The target is type-4 uracil-DNA glycosylase from Methanocella.

Target sequence: MDPDLERMVELLNEIDDILCCPRCDLALSRTKVVVGSGPLDARIVLIGEAPGRNEDEKGEPFVGAAGRNLDALLEKSGIQRRDVYITNVVKCRPPGNRPPRACEIEACHPYLQRQLEAISPKIIVLMGRTAAEAMLERKVNLGKEHGTVIEKGGIKYMITYHPAAMIYNQWLGDTIAGDFKKVSALLLEG

Starting nanobody sequence: QVKLQQSGGGLVQPGGSLRLSCAASESNVIIASAGWYRQAPGNQRELVATIDIDDDTDYADSVKGRFTISRDNAKNTVYLQMNNLEPGDTAVYYCNLWLLLGIDYIPEYWGQGTQVTVSS

The predicted pose of the binder on its target:
Amino acid sequence: MDPDLERMVELLNEIDDILCCPRCDLALSRTKVVVGSGPLDARIVLIGEAPGRNEDEKGEPFVGAAGRNLDALLEKSGIQRRDVYITNVVKCRPPGNRPPRACEIEACHPYLQRQLEAISPKIIVLMGRTAAEAMLERKVNLGKEHGTVIEKGGIKYMITYHPAAMIYNQWLGDTIAGDFKKVSALLLEG
Amino acid sequence: QVKLQQSGGGLVQPGGSLRLSCAASESNVIIASAGWYRQAPGNQRELVATIDIDDDTDYADSVKGRFTISRDNAKNTVYLQMNNLEPGDTAVYYCNLWLLLGIDYIPEYWGQGTQVTVSS
Repeated sequence: MDPDLERMVELLNEIDDILCCPRCDLALSRTKVVVGSGPLDARIVLIGEAPGRNEDEKGEPFVGAAGRNLDALLEKSGIQRRDVYITNVVKCRPPGNRPPRACEIEACHPYLQRQLEAISPKIIVLMGRTAAEAMLERKVNLGKEHGTVIEKGGIKYMITYHPAAMIYNQWLGDTIAGDFKKVSALLLEG
Repeated sequence: QVKLQQSGGGLVQPGGSLRLSCAASESNVIIASAGWYRQAPGNQRELVATIDIDDDTDYADSVKGRFTISRDNAKNTVYLQMNNLEPGDTAVYYCNLWLLLGIDYIPEYWGQGTQVTVSS
């Protein structure tokens, strides 16, 4: 097991046995818990919605089609994937790849809070409406708010679309790439 | 306003077959995720089958090989083909749809339920 992942699992086990977590009904359908990936001293954390089929099978975030889109976006922006921490609002795959329900998000949220406390990033990228609403605790209109930066508690939050949106809306590619270039620029400023 | 119309249930002998349908009224949406659930009296609602936007399917162990979920995007309809029915399949079956309008998910919708009764 990757040392960074092993350490994160140890921290999250203070809340509940994360790799065998029973906190919501997603435990009934998942194959593997997908905690996250990346260094615990990352300056950027990327937060998506939920694991898909490939992520569920491998126990790793963003390793399917959306993951390949994310790789391309990071490359265009000069951000090394190995330098960022990647996770999701919920750690277990919803059946049928549906969005997670509010009660599932609430049950899983303590893990996300602990991950962010441990990493203490400078920048958090909220990929998609689910991630943005969970973290900002309000409704979000992605059409109006993508690319905006919200500073809260010394951390900069960037709202953007989820990379999976490019699979079915190819015109979003340039839009999301522009948002990731802003993330790269923010990192240089600080 | 989206409404789901379920149909296809009824009474059947053991070993028989039924096909359940769940149609969405809205014509400008894509079914991004769909599921069939069932609930027998006194029990919790349980997941039976799911299908995602790429037509990848999953089934509960109790129905594998007997049930097939499918969809027809032209009709905005999801189906559950149920073969070799057993008395233990007796339940109210509910469809659950997550719809996509452009790039946003519309909130999930539940059908009203369809009774399936397998006489012993």

All structures and outcomes here are computed predictions, and none has been tested by experiment.

The first variant makes the replacement Glu108Trp in the binder's CDR3, where the glutamate forms a salt bridge with target Arg101. With this change, the binder is predicted to bind far more loosely. No reliable bound arrangement emerges, plausibly because a bulky, neutral ring cannot supply the charge that pairs with the arginine.

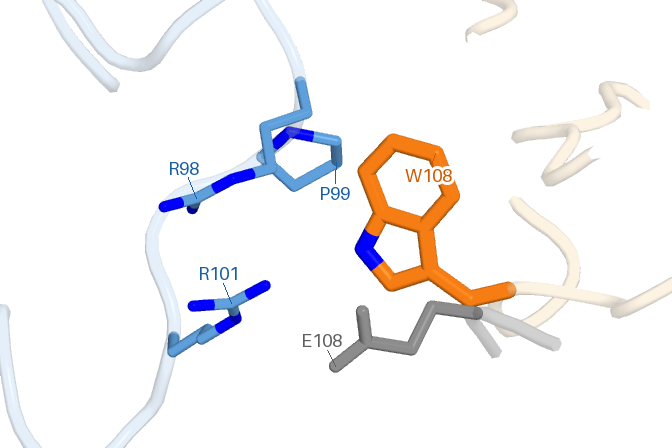
Glu108Trp beside target Arg98, Pro99 and Arg101, with the old side chain gray, the new one orange and target residues blue. Each close-up shows one of several predicted models, with close polar atoms joined by dashes; the text follows the consensus of the predictions, so the two can differ.

Ile53Phe+Glu108Gly changes a CDR2 isoleucine resting against target Tyr168, together with the same glutamate. In the prediction, this variant looks like a large step backward, and its placement is uncertain. Losing the salt bridge is a likely cause, though the phenylalanine's part cannot be separated.

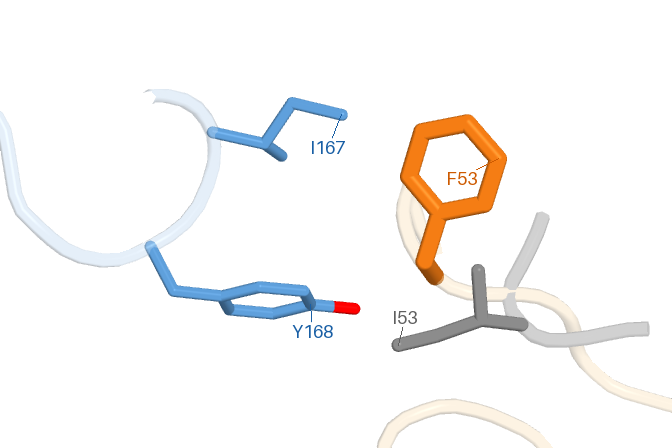
Ile53Phe near target Ile167 and Tyr168.

Asn96Phe alters a CDR3 residue that only grazes target Arg101. Swapped into the starting design, it is predicted to impair binding severely. No dependable complex is found, so the reason is a guess: a large ring may not fit where the small, polar asparagine sits.

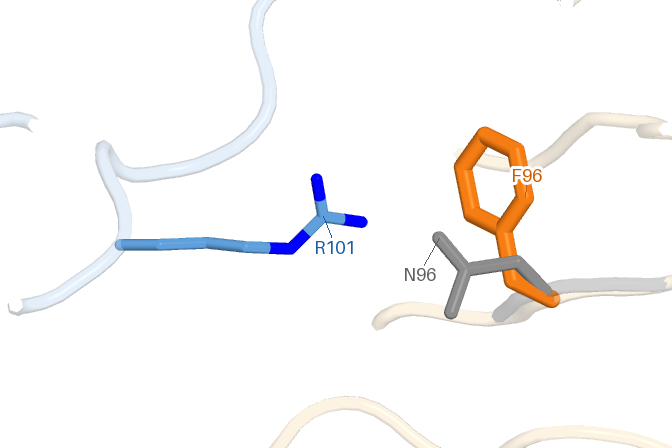
Asn96Phe laid onto the earlier design's pose, near target Arg101.

Ser33Val+Thr50Trp changes two residues facing one target loop. Ser33, in CDR1, hydrogen-bonds to the backbone of target Gly96 and touches Arg98, while Thr50, in CDR2, lies against target Pro95 and Gly96. In this variant, the binder's modelled hold is far weaker, with no convincing placement. Valine lacks the serine's hydroxyl and tryptophan may crowd the loop, so either could be responsible.

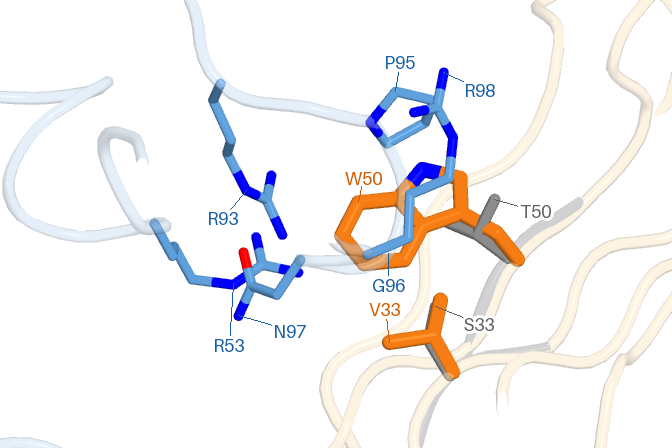
Ser33Val+Thr50Trp laid onto the earlier design's pose, by target Pro95, Gly96, Asn97 and Arg98.

Thr50Ala shrinks that same threonine beside target Pro95 and Gly96. The predicted affinity exceeds that of the starting design, making this the best design so far. Ala50 touches only the proline, and binder Asp58 gains a hydrogen bond to the backbone of target Gly96, although binder Asp104 loses its salt bridge with target Arg129. The smaller side chain may let CDR2 settle more closely around the target loop.

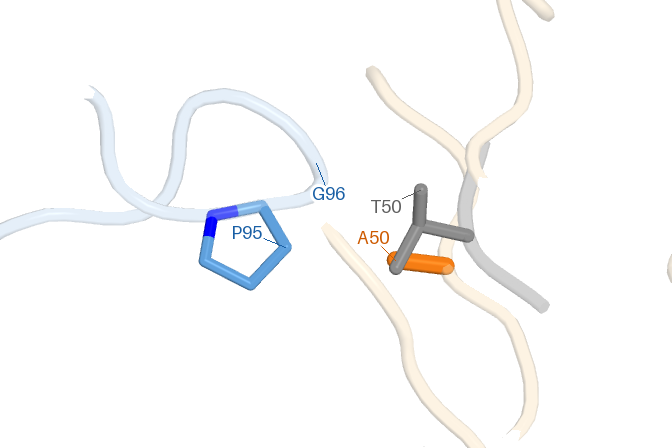
Thr50Ala beside target Pro95 and Gly96.

Ser33Thr adds a methyl group to the serine that meets target Gly96 and Arg98. Carrying it, the modelled complex appears far less stable than the best design so far. Threonine keeps both the hydrogen bond and the arginine contact, so the contacts do not explain the drop. There may be too little room for a branched side chain.

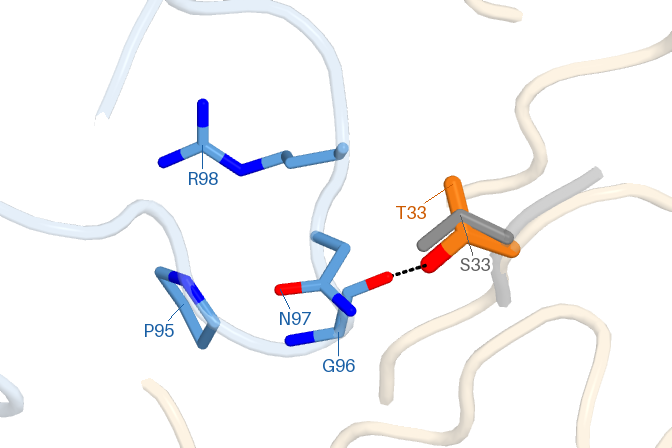
Ser33Thr beside target Pro95, Gly96, Asn97 and Arg98.

Asp58Glu+Ile106Tyr pairs a CDR2 replacement with one in CDR3. Asp58 forms salt bridges with target Arg53 and Arg93 and bonds to the Gly96 backbone, whereas binder Ile106 has no lasting partner. With this pair, the binder is predicted to bind more tightly, and both replacements are carried forward.

Glu58 gives up target Arg53, keeps Arg93 and Gly96, and adds Pro95. Binder Tyr106 hydrogen-bonds to target Glu49 and rests on Pro99. Nearby, binder Asp104 bonds to the backbone of target Arg129 and binder Tyr105 leans on that arginine, though Asp104 also nears the like-charged target Glu49. The longer acid, the better-engaged CDR3 or both could account for the gain.

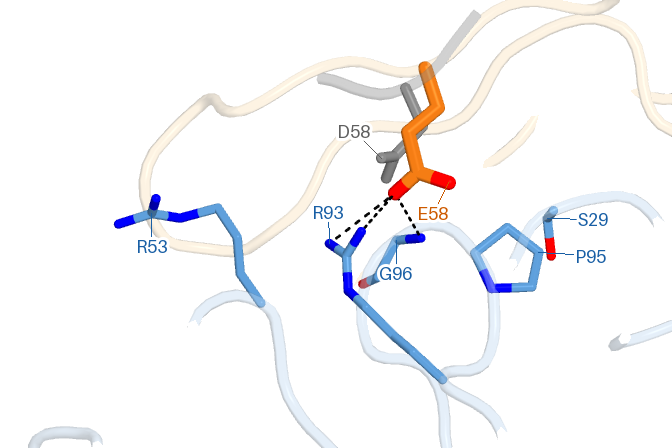
Asp58Glu among target Arg53, Arg93, Pro95 and Gly96.

Asp52Tyr+Glu58Lys replaces two CDR2 acids: Asp52 lies against target Gly96 and Asn97, and Glu58 pairs with target Arg93. The computed result looks like a major setback, with no trustworthy bound structure. Lysine would put a positive charge near the arginine, and tyrosine may be too large beside the loop, but neither is tested alone.

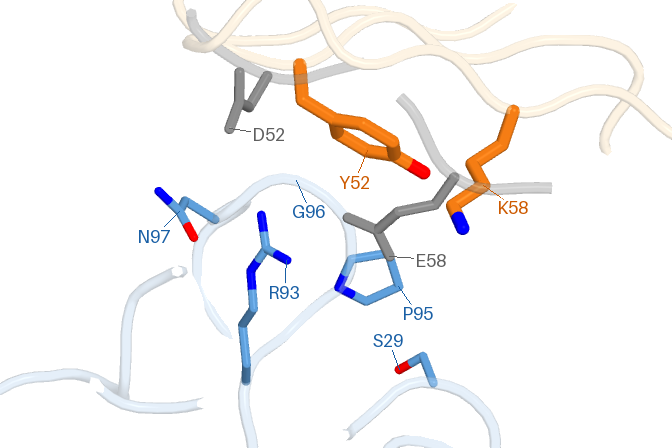
Asp52Tyr+Glu58Lys near target Arg93, Pro95, Gly96 and Asn97.

Ile53Val shortens the CDR2 side chain that touches target Tyr168. Introduced into the best design so far, it leaves predicted binding about the same and is not kept. Valine only brushes the tyrosine, but binder Ile30 now contacts that ring, which may make up the difference.

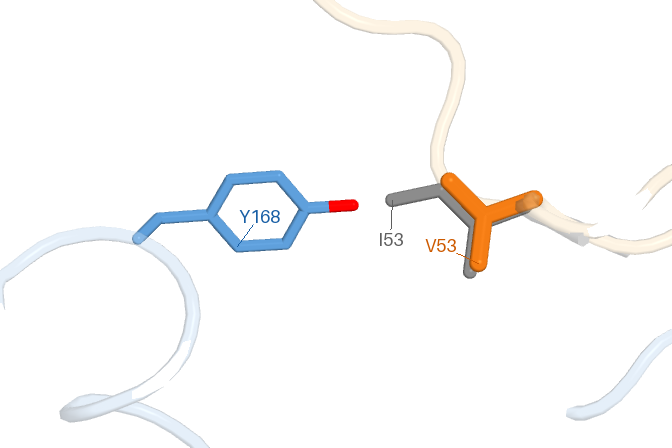
Ile53Val beside target Tyr168.

Ser33Thr+Tyr105Ser revisits the serine facing target Gly96 and Arg98 and removes the CDR3 ring lying against target Arg129. In this variant, the predicted hold on the target is much weaker. Thr33 retains its contacts, but Ser105 finds no regular partner, and binder Asp104 loses a hydrogen bond to the target Arg129 backbone. Since Ser33Thr was already very costly alone, the tyrosine's importance remains unclear.

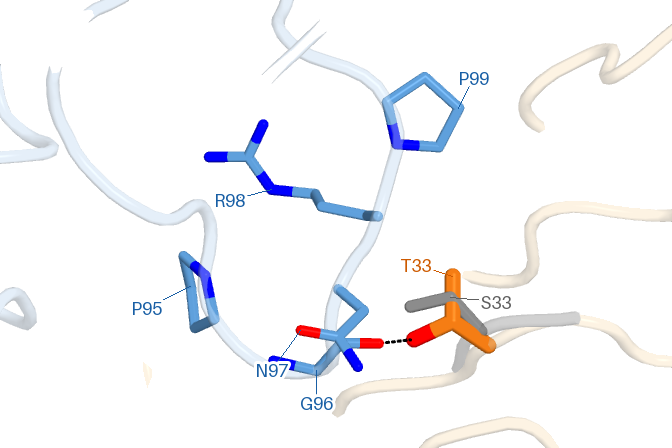
Ser33Thr by the target loop from Pro95 to Pro99.

Glu108Val puts a small hydrophobic residue in place of the CDR3 acid paired with target Arg101. Its computed affinity trails that of the best design so far by a wide margin, and the binder cannot be placed reliably. Tryptophan, glycine (in a pair) and valine have all fared badly here, which points to lost charge more than to size.

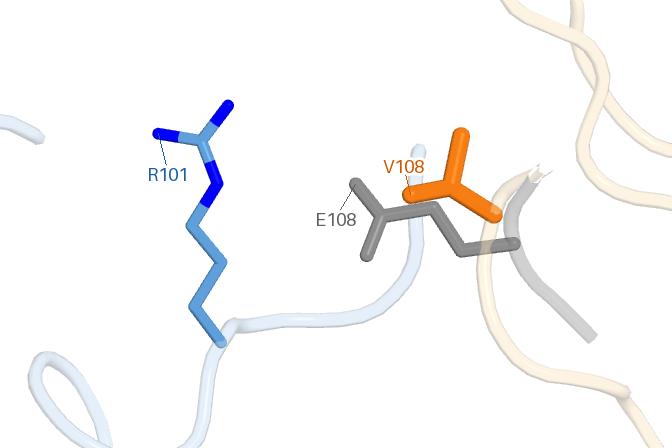
Glu108Val beside target Arg101.

Ile51Val+Ile103Asn changes a CDR2 residue that skims target Gly96 and a CDR3 residue nestled against target Tyr161 and Trp171. With both replacements, the predicted complex appears less stable. Val51 makes the same faint contact, while Asn103 leaves the aromatic rings to hydrogen-bond with target Asn169 and touch Leu172. Binder Asp104 picks up target Tyr161 but loses its hydrogen bonds to Arg129. The new polar bond probably does not repay these losses, though the valine may also contribute.

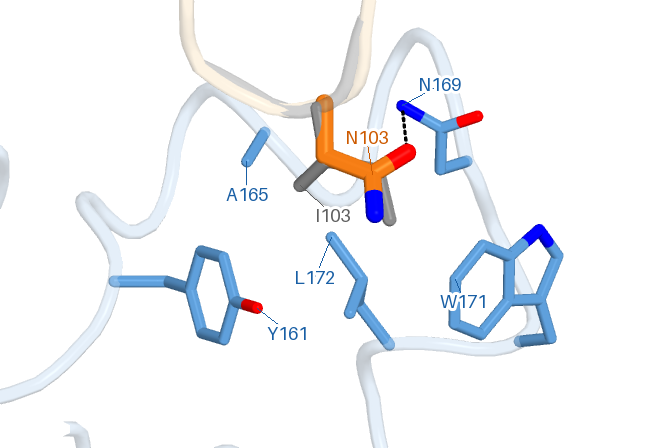
Ile103Asn among target Tyr161, Asn169, Trp171 and Leu172.

Leu100Arg+Asp104Lys brings two positive charges into CDR3. Leu100 has no consistent target contact, while Asp104 hydrogen-bonds with target Arg129, touches Leu142 and sits near Glu49. This binder is expected to bind much more loosely. Arg100 reaches target Tyr168 and binder Ile103 adds target Asn169, but Lys104 holds on to nothing. Reversing a charge near a target glutamate might seem helpful, yet the lysine may be repelled by target Arg129.

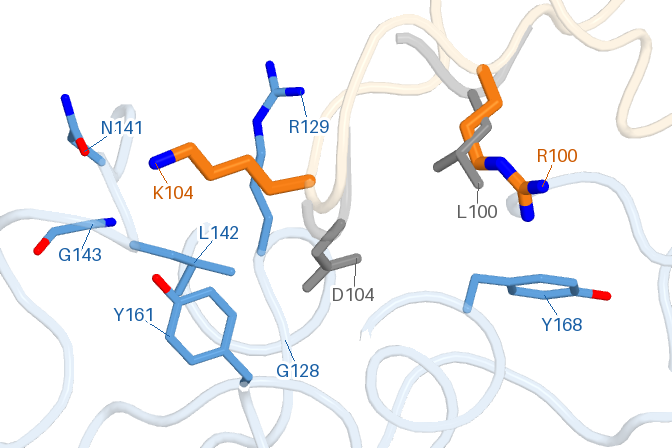
Leu100Arg+Asp104Lys with target Arg129, Leu142, Tyr161 and Tyr168.

Glu58Asp+Ile103Gly restores the shorter acid at the position facing target Arg93, Pro95 and Gly96, and removes the side chain touching target Tyr161 and Trp171. As modelled, the variant looks like a step backward. Asp58 regains the salt bridge with target Arg53 but loses Pro95, and Gly103 makes only a glancing contact with target Asn169. Both replacements surrender nonpolar contact, a plausible reason for the decline.

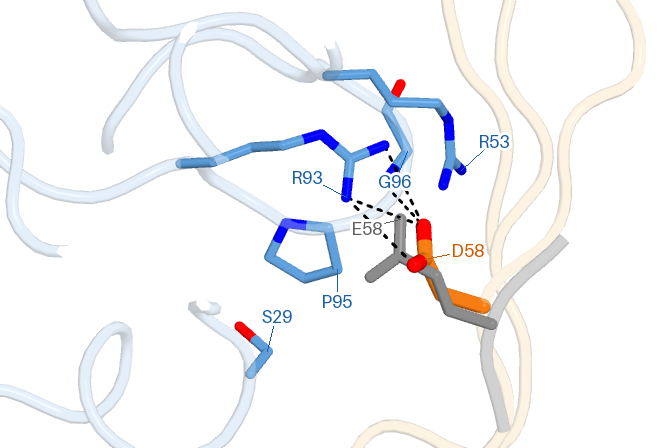
Glu58Asp among target Arg53, Arg93, Pro95 and Gly96.

Asp56Tyr+Pro107Glu replaces a CDR2 aspartate that touches target Arg53 and forms a salt bridge with it, along with a CDR3 proline that has no persistent target contact. Added to the best design so far, the pair boosts predicted binding and is carried forward. Tyr56 lies against the arginine without the salt bridge, and Glu107 finds no steady partner. An aromatic ring may suit the arginine's flat end, or the new acid may favor this arginine-rich surface from a distance. The contacts do not settle which matters.

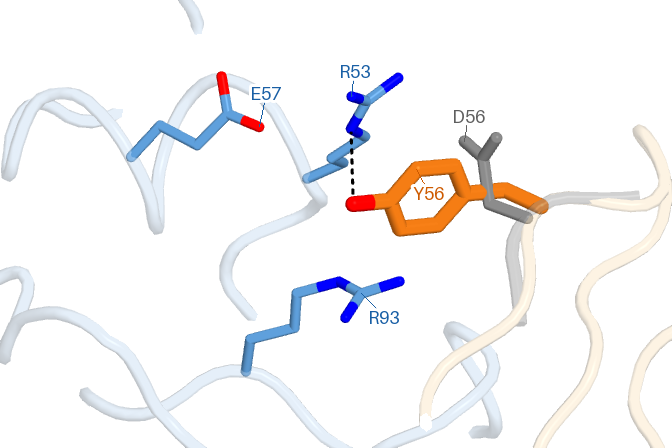
Asp56Tyr near target Arg53, Glu57 and Arg93.

Glu58Met puts an uncharged chain in place of the CDR2 acid that engages target Arg93, Pro95 and Gly96. In this variant, the binder's computed grip is weaker. Methionine touches target Ser29 and Pro95 but makes neither the salt bridge nor the backbone hydrogen bond, suggesting that length alone cannot stand in for the carboxylate.

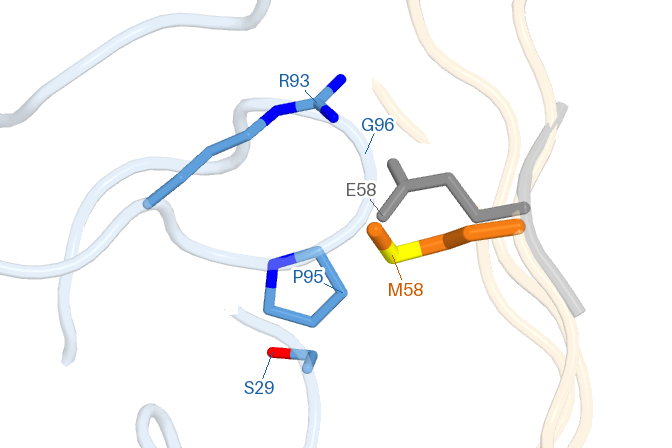
Glu58Met among target Ser29, Arg93, Pro95 and Gly96.

Trp98Ser+Tyr105Asp exchanges two CDR3 aromatics: Trp98 rests against target Arg98 and Pro99, and Tyr105 against target Arg129. The predicted affinity falls far below that of the best design so far. Ser98 scarcely reaches the tryptophan's partners, while Asp105 forms a salt bridge with target Arg129 and the backbone of binder Tyr106 bonds to the same arginine. These polar gains apparently cannot offset the loss of broad ring surfaces, though the cost cannot be assigned to either ring alone.

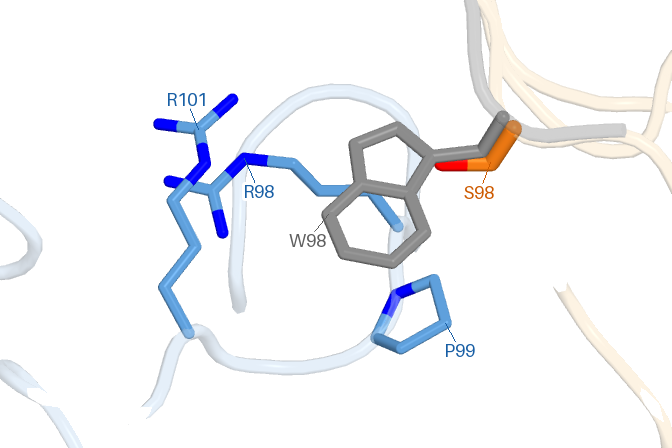
Trp98Ser beside target Arg98, Pro99 and Arg101.

The best design overall carries Thr50Ala+Asp56Tyr+Asp58Glu+Ile106Tyr+Pro107Glu. It is predicted to bind far better than the starting nanobody, and its interface is modelled with confidence.

Final sequence: QVKLQQSGGGLVQPGGSLRLSCAASESNVIIASAGWYRQAPGNQRELVAAIDIDDYTEYADSVKGRFTISRDNAKNTVYLQMNNLEPGDTAVYYCNLWLLLGIDYYEEYWGQGTQVTVSS

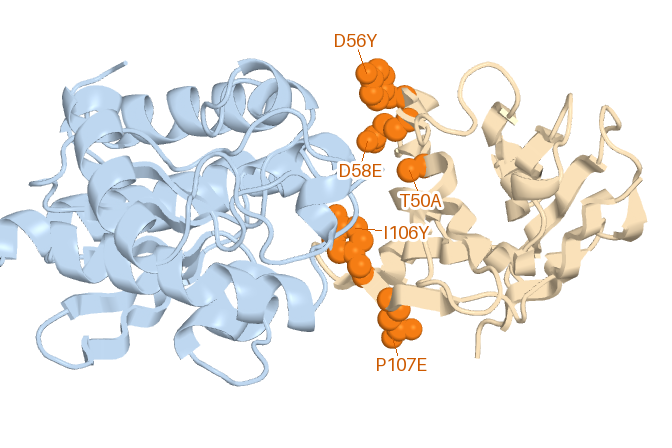
The whole final complex, with the target pale blue, the binder pale orange and side chains that differ from the start as orange spheres.

The predictions favor a binder that fits closely around the target loop from Arg93 to Arg101, with an acid at each end: binder Glu58 for target Arg93, and binder Glu108 for target Arg101. Between them, they favor small side chains, serine at binder position 33 and alanine at 50. The best design also keeps Trp98 against target Arg98 and Pro99, Leu47 against target Pro95, Asp52 against target Gly96, and Asn96, which now hydrogen-bonds to target Arg101.

Around this core, the evidence comes mostly from paired replacements and is less certain. It favors a hydrophobic residue at binder position 103 for target Tyr161 and Trp171, aspartate at 104 and tyrosine at 105 for target Arg129, and tyrosines at 56 and 106 for target Arg53 and Pro99, respectively. Binder position 53 accepts isoleucine or valine about equally.

The predictions argue against removing the acid at binder position 58 or 108, branching at 33 and a bulky ring at 96. Variants with added bulk at 50 or 52, lysine at 58 or 104, or small or polar residues at 98 or 103 also fare poorly, even when they gain a new hydrogen bond or salt bridge.